Designing a minibinder against an Actinoplanes thioredoxin domain-containing protein

The site on this Actinoplanes thioredoxin domain-containing protein poses a mixed chemical problem. It is built mostly from loops, where exposed aromatic rings lie among acidic side chains, an arginine and open stretches of backbone. A binder has to cover the nonpolar surfaces while giving the neighboring polar groups suitable partners in place of water. Everything said here about structures and binding comes from computational prediction, not from measurement.

Target sequence, which may be one domain of the protein: MTGCTASAQAPATPSPFADCAALQPSASPTSDNDLPDLRLACFTGGAEVSLRALRGPAVINLWGSYCEPCRRELPVMQRLADVAGDRITVLGVNTFDAREAGASFAEAVGVSMPTLFDPDRRLSDALGGTAMPLTVVVDSSGRSLVHRLPLDAPKLAELVRSHTGVQVTL

Starting binder, 65 residues: VVYIDLKKVSEENAKFMAKQFRKRGYKVKLIKKKRGFFNIRVYFKDERRARRFYRRYRRSFYIDR

The two are predicted to dock like this:
Amino acid sequence: MTGCTASAQAPATPSPFADCAALQPSASPTSDNDLPDLRLACFTGGAEVSLRALRGPAVINLWGSYCEPCRRELPVMQRLADVAGDRITVLGVNTFDAREAGASFAEAVGVSMPTLFDPDRRLSDALGGTAMPLTVVVDSSGRSLVHRLPLDAPKLAELVRSHTGVQVTL
Amino acid sequence: VVYIDLKKVSEENAKFMAKQFRKRGYKVKLIKKKRGFFNIRVYFKDERRARRFYRRYRRSFYIDR
Repeated sequence: MTGCTASAQAPATPSPFADCAALQPSASPTSDNDLPDLRLACFTGGAEVSLRALRGPAVINLWGSYCEPCRRELPVMQRLADVAGDRITVLGVNTFDAREAGASFAEAVGVSMPTLFDPDRRLSDALGGTAMPLTVVVDSSGRSLVHRLPLDAPKLAELVRSHTGVQVTL
Repeated sequence: VVYIDLKKVSEENAKFMAKQFRKRGYKVKLIKKKRGFFNIRVYFKDERRARRFYRRYRRSFYIDR
């Protein structure tokens, strides 16, 4: 009788990203932010993340593995995550991308911040459907600012300071 | 015939994106290039549609004019 095999589950797509648990620290599913009313999958799996539940200060970076400016920008976002610690929630949104391509890209550039998976461009479209990269900065009152140009370290630090009041050195 | 090439796309993304563009009503061909990269050739009925597409994707991909 050959039916006694160990249960083999297909492995989940490997990824370098932290899980999304910290993005939803409250039991309440809503907050007072002005982000689009969308729920997006966590790249690592589990429950979807509601953008309306995110608390500022936060930085949301929309990127794709095909996007050349994103290759230079994404390590800067990771530095922000590392430097800011709990003062700023930093997350990525892998946009219009194959899951494995997105994971490989992030691994290659050394990025591990929590990341949402948006293969259908739902967030980018809600923000006006413009080119990658996009960066959304949310202040502590939940007011968002959409930045539509690539950011380097000095520009990111100034954008964060001016919109959220949080000062970082990148 | 009017078209735009999205250049230097990995094989995995080329297959994924071709599927996504076809779902959105575009006619596309995949063109294999050196070192395993692909171009995604997207066809348009006219220049106005091509310009609209270009504006939407111009900063995310390598595109020839």

In the starting model, the binder's first helix runs past the target's Phe96, Asp97 and Ala98. Its second helix reaches the target's Arg121 and Asp125, and the loop after that helix lies against the target's Tyr66, Ala131 and Met132. Each round makes one or more replacements in the template, meaning the best design so far, and compares the variant with it.

In round 1, the Phe21→Tyr + Arg24→His variant is predicted to bind the target worse than the template. Both positions lie in the first helix, where Phe21 packs against the target's Phe96 and Arg24 hydrogen-bonds to the backbone of the target's Asp120, close to the like-charged Arg121. Tyrosine adds a hydroxyl to a nonpolar contact, and histidine may be too short to reach that backbone. The variant has no reliable placement on the target, and the pair cannot show which replacement is responsible.

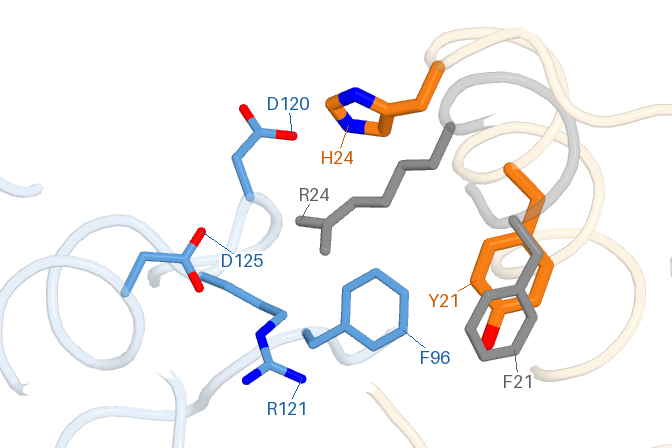
Phe21→Tyr + Arg24→His near the target's Phe96, Asp120, Arg121 and Asp125, with old side chains in gray, new ones in orange and target residues in blue. In every panel, a dashed line is a polar contact in that particular model; a bond that most other predictions lack is treated as absent in the text.

In round 2, Met17→Phe gives a worse predicted binder than the template. Met17, in the first helix, rests on the target's Tyr66. A flexible methionine can mold itself to an aromatic ring, whereas phenylalanine is rigid and wider. That may be the difficulty, although the variant's position is too uncertain to reveal a clash.

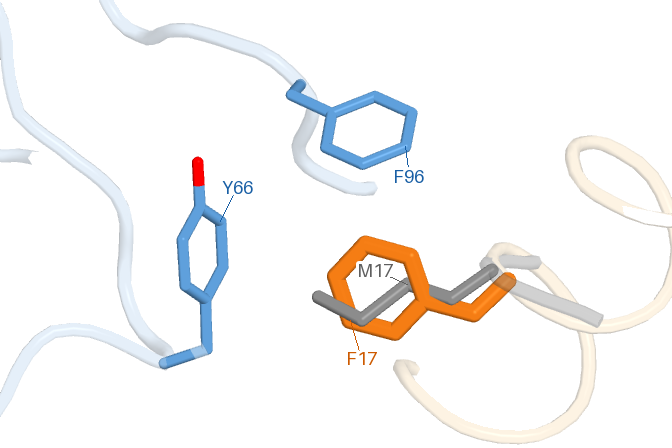
Met17→Phe beside the target's Tyr66 and Phe96.

In round 3, Asn13→Ile impairs predicted binding. From the first helix, Asn13 hydrogen-bonds to the target's Ser65 and Asp97 and to the backbone of its Ala98. An isoleucine side chain can neither donate nor accept such bonds, so it would probably leave these polar groups covered but unsatisfied. No dependable complex emerges.

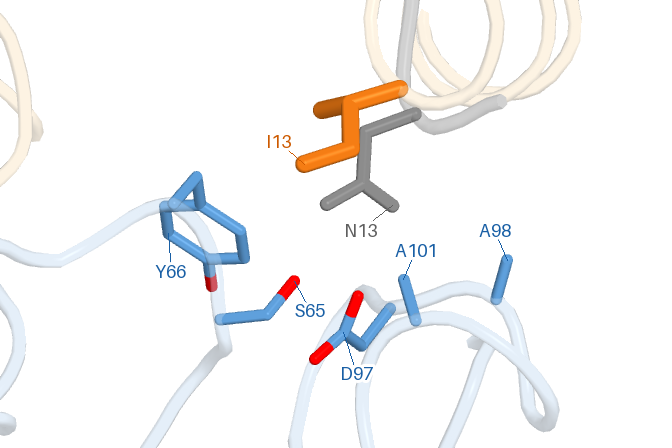
Asn13→Ile among the target's Ser65, Tyr66, Asp97, Ala98 and Ala101.

In round 4, the Phe16→Tyr + Phe21→Val variant is expected to bind less well. Phe16, also in the first helix, lies against the target's Phe96, Asp97, Ala98 and Pro119, a setting that may have no room for an added hydroxyl. Valine at 21 offers much less surface to the target's Phe96 than the original ring. Either could explain why the variant finds no clear binding position.

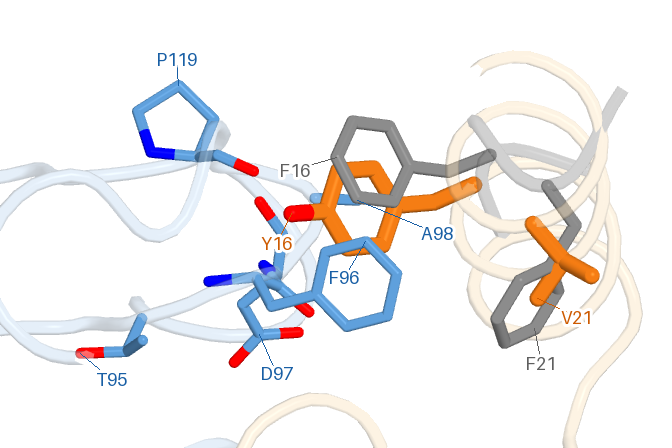
Phe16→Tyr + Phe21→Val, with the variant laid onto the earlier design's pose, near the target's Thr95, Phe96, Asp97, Ala98 and Pro119.

In round 5, Phe61→Tyr + Tyr62→Ile makes a poorer binder by prediction. In the loop after the second helix, Phe61 packs against the target's Tyr66, while Tyr62 only grazes the target's Glu68. The closer contact makes position 61 the likelier cause, but the replacements come together and the modelled complex is too doubtful to separate them.

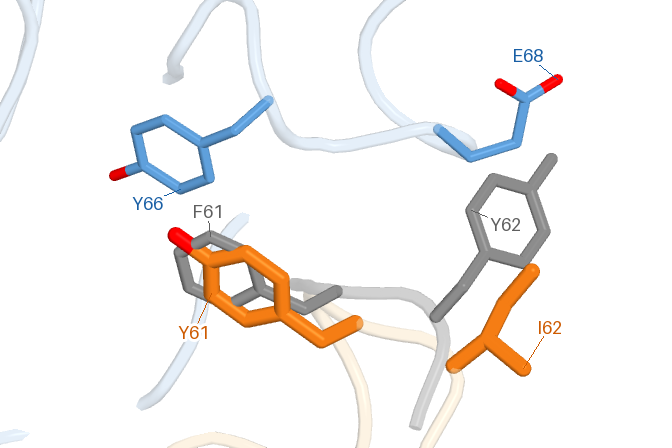
Phe61→Tyr + Tyr62→Ile near the target's Tyr66 and Glu68.

In round 6, Phe21→Tyr alone impairs modelled binding. The template's contact with the target's Phe96 gives way to an uncertain arrangement, which suggests that a hydroxyl is poorly accommodated at this nonpolar position. This replacement could account for the round 1 result by itself, so the effect of Arg24→His remains unknown.

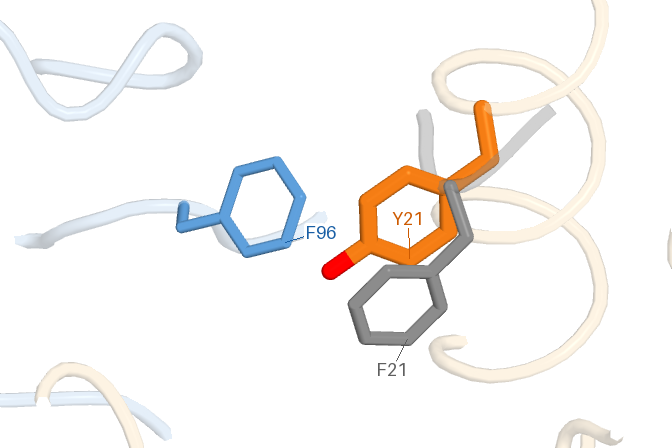
Phe21→Tyr beside the target's Phe96.

In round 7, the Gln20→Leu variant is predicted to bind the target worse. Gln20 does double duty in the first helix, packing on the target's Phe96 and hydrogen-bonding to its Asp120. Leucine could supply the packing but not the bond, and the variant cannot be placed with confidence. The amide seems suited to this boundary between a ring and a carboxylate.

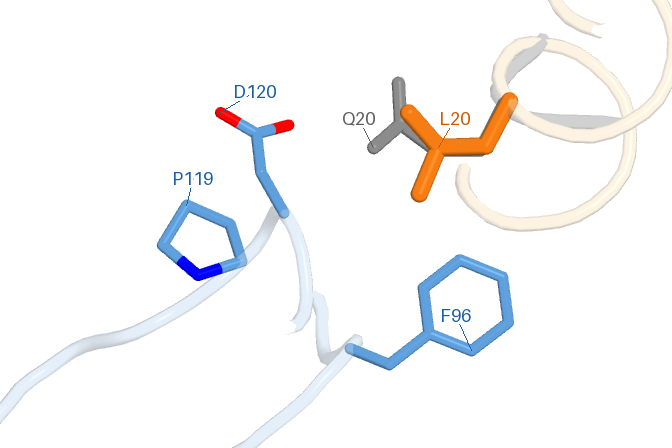
Gln20→Leu, with the variant laid onto the earlier design's pose, near the target's Phe96, Pro119 and Asp120.

In round 8, Phe61→Trp yields a weaker predicted binder than the template. Tryptophan keeps an aromatic face for the target's Tyr66, but it is larger than phenylalanine and carries a polar NH. No trustworthy pose results, so an aromatic ring as such does not appear to be enough at this loop position.

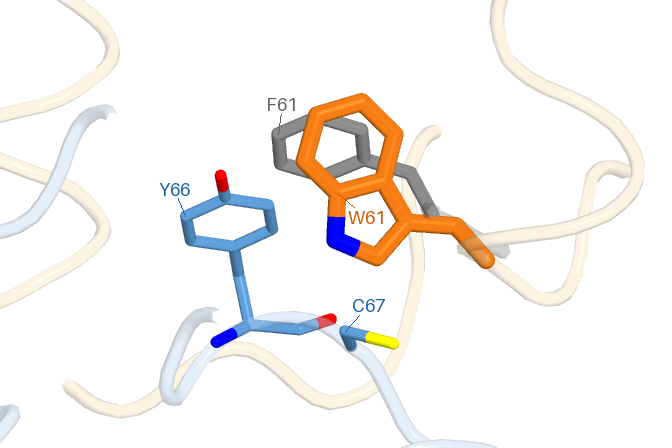
Phe61→Trp near the target's Tyr66 and Cys67.

In round 9, Asn13→Asp + Tyr57→His impairs computed binding. Aspartate keeps the shape of Asn13 but loses its hydrogen-bond donor and brings a negative charge next to the target's Asp97. In the second helix, histidine is smaller and more polar than Tyr57, which packs on the target's Phe96. Both are plausible costs, and the unsettled model singles out neither.

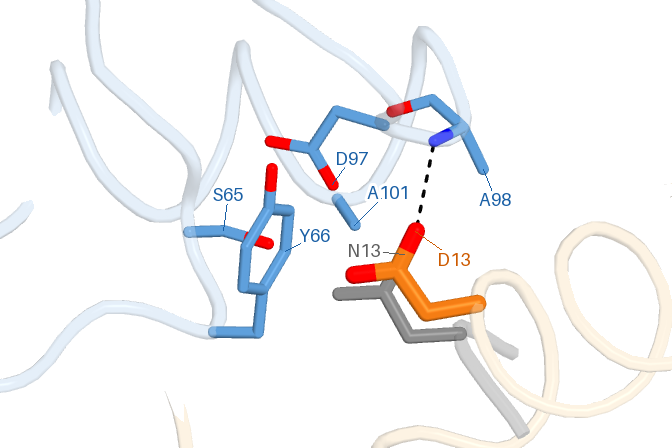
Asn13→Asp among the target's Ser65, Tyr66, Asp97, Ala98 and Ala101.

In round 10, the Ser60→Asn variant is predicted to bind the target better. Ser60, in the loop, packs on the target's Tyr66 and hydrogen-bonds to the backbone of its Met132. Asparagine preserves both interactions and also packs against the target's Ala131 and Met132, so it probably fills the space more fully while still satisfying the backbone. The gain comes even though the binder's Asn13 loses its bond to the target's Asp97. This variant becomes the template.

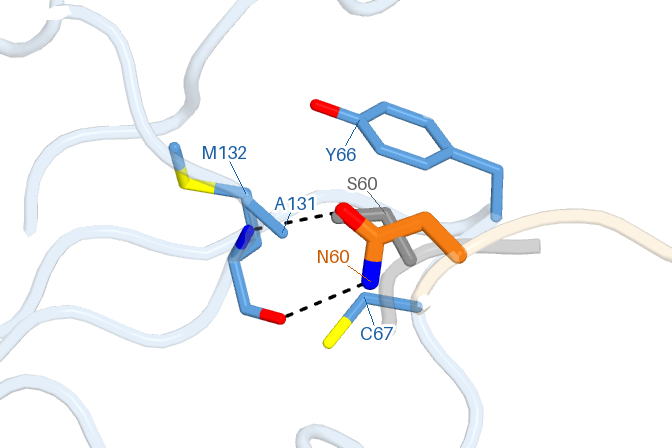
Ser60→Asn among the target's Tyr66, Cys67, Ala131 and Met132.

In round 11, Phe61→Leu gives a worse modelled binder than the new template. Leucine is nonpolar but has no flat ring to lay against the target's Tyr66, and the binder's placement becomes uncertain. Taken with the tryptophan and tyrosine variants, this suggests that the contact depends on phenylalanine's particular size and shape.

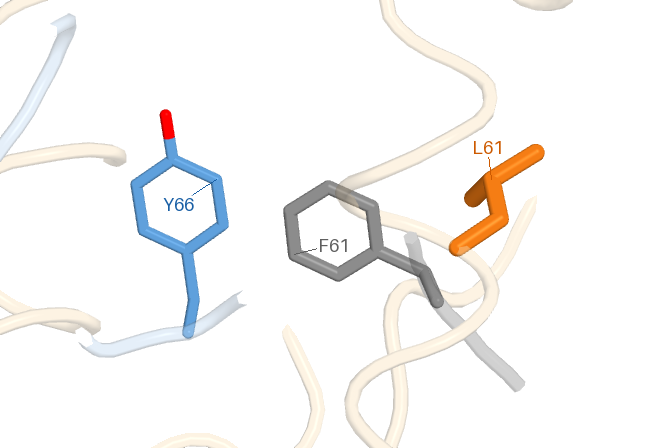
Phe61→Leu beside the target's Tyr66.

In round 12, Asn60→Gln severely impairs predicted binding. Glutamine has the same amide on a chain one methylene longer. That extra reach may carry it past the target's Met132 backbone or crowd the target's Tyr66 and Ala131, though there is no credible pose in which to check.

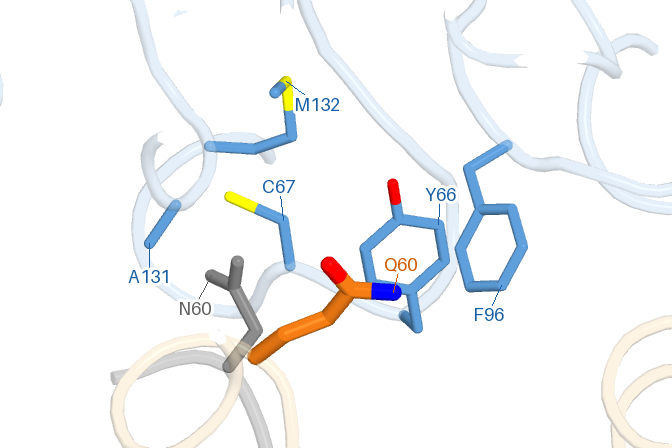
Asn60→Gln, with the variant laid onto the earlier design's pose, near the target's Tyr66, Cys67, Phe96, Ala131 and Met132.

In round 13, the Asn60→Gly variant is expected to bind far worse. Glycine removes the side chain that fits among the target's Tyr66, Ala131 and Met132, and it may also loosen the binder's loop. Again the complex is poorly defined. With both a longer side chain and none at all faring badly, position 60 appears to need a compact polar group.

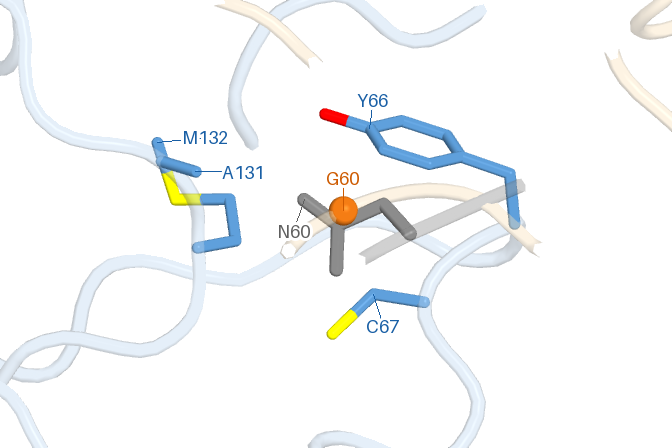
Asn60→Gly near the target's Tyr66, Cys67, Ala131 and Met132.

In round 14, Glu12→Tyr + Arg24→Glu makes a much worse predicted binder. Glu12, in the first helix, packs on the target's Ala98 and Ala101 and hydrogen-bonds to the Ala101 backbone, but sits near the like-charged Glu100. Tyrosine removes that charge at the price of considerable bulk. Glutamate at 24 might suit the target's Arg121, yet it gives up arginine's bond to the Asp120 backbone and brings an acid toward that aspartate. The variant docks unconvincingly, and the cause cannot be assigned to either position.

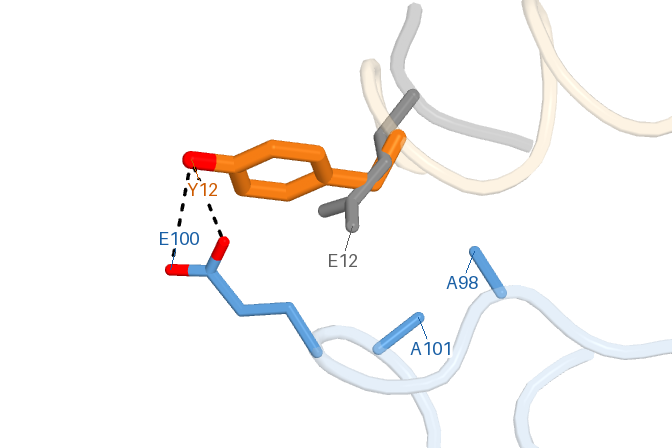
Glu12→Tyr near the target's Ala98, Glu100 and Ala101.

In round 15, Glu12→Ala greatly improves predicted binding. Alanine gives up the glutamate's packing and its bond to the target's Ala101 backbone, and only brushes the target's Ala98. However, the like-charge pairing with the target's Glu100 is gone, and the binder's Asn13 regains its bond to the target's Asp97. Relief of repulsion, with a side chain small enough to let the helix settle, probably outweighs the lost contacts. The variant is carried forward as the template.

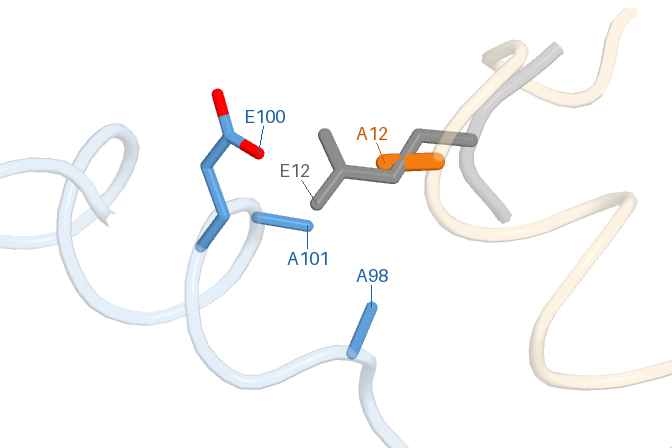
Glu12→Ala near the target's Ala98, Glu100 and Ala101.

In round 16, the Arg58→Gly + Tyr62→Glu variant is predicted to bind the target better. Neither loop position touches the target steadily, before or after, so direct contacts do not explain the gain. Elsewhere, the backbone of the binder's Arg56 gains a hydrogen bond to the target's Arg121, and the binder's Arg24 is no longer close to that like charge. The binder's Arg56 also stops packing on the target's Thr130, and its Tyr57 loses a hydrogen bond to Arg121. A shift in the loop or the binder's lower positive charge may be responsible. Both replacements enter the template, with neither credited alone.

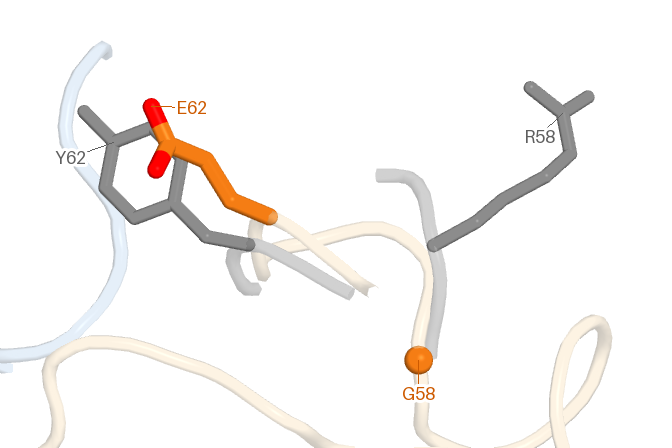
Arg58→Gly + Tyr62→Glu, with no target residue close enough to be drawn.

In round 17, Arg56→Asp + Asn60→Trp gives a far worse computed binder than the template. In the second helix, aspartate at 56 keeps the backbone bond to the target's Arg121 and ends the like-charge pairing with it, but forfeits the salt bridge to the target's Asp125. Tryptophan at 60 still bonds to the target's Met132 backbone and packs on Ala131 and Met132, while trading Tyr66 for Cys67, Pro69 and Pro133. The binder's Tyr57 gains packing on the target's Phe96, and its Ala12 loses touch with the target's Glu100. The lost salt bridge, the bulk at 60 or both may be at fault, and the broader contact does not compensate.

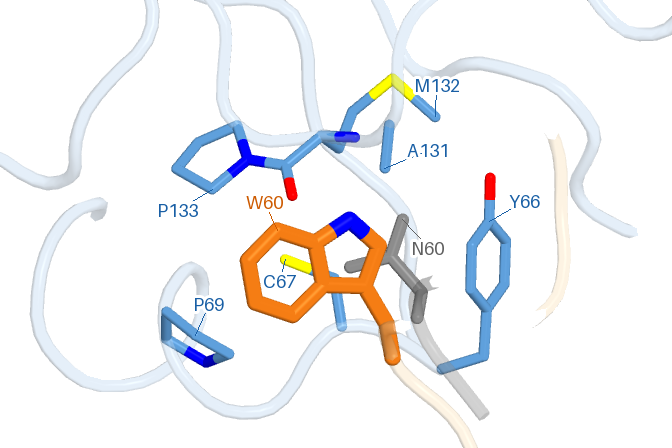
Asn60→Trp among the target's Tyr66, Cys67, Pro69, Ala131, Met132 and Pro133.

The best design overall is the round 16 template, which carries Glu12→Ala + Arg58→Gly + Ser60→Asn + Tyr62→Glu. It is predicted to bind far better than the starting design, and its interface is modelled with confidence.

Final binder: VVYIDLKKVSEANAKFMAKQFRKRGYKVKLIKKKRGFFNIRVYFKDERRARRFYRRYGRNFEIDR

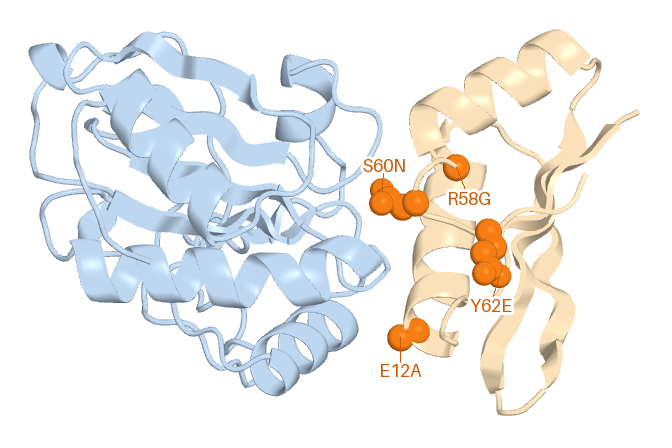
The whole final complex, with the target in pale blue, the binder in pale orange and the side chains that differ from the start as orange spheres.

The predictions favor a binder that covers the target's Phe96 and Tyr66 with closely fitted nonpolar side chains: phenylalanine at binder positions 16, 21 and 61, and a flexible methionine at 17. Around these they favor amides, with Asn13 facing the target's Ser65, Asp97 and Ala98, Gln20 spanning its Phe96 and Asp120, and Asn60 bonding to its Met132 backbone. Position 12 does best small and uncharged beside the target's Glu100. The best model also pairs the binder's Lys23 and Arg24 with the target's Asp120, Arg56 with Asp125, Tyr57 with Arg121 and Arg59 with Thr130, though none of these is tested alone. Glycine at 58 and glutamate at 62 are favored as a pair, without touching the target steadily.

The predictions argue against an acid at binder position 12, purely nonpolar side chains at 13 or 20, a rigid ring at 17, a hydroxyl on the ring at 21, a larger ring or an aliphatic side chain at 61, and lengthening or removing the side chain of Asn60. At this site they favor close fit and compatible charge over added bulk.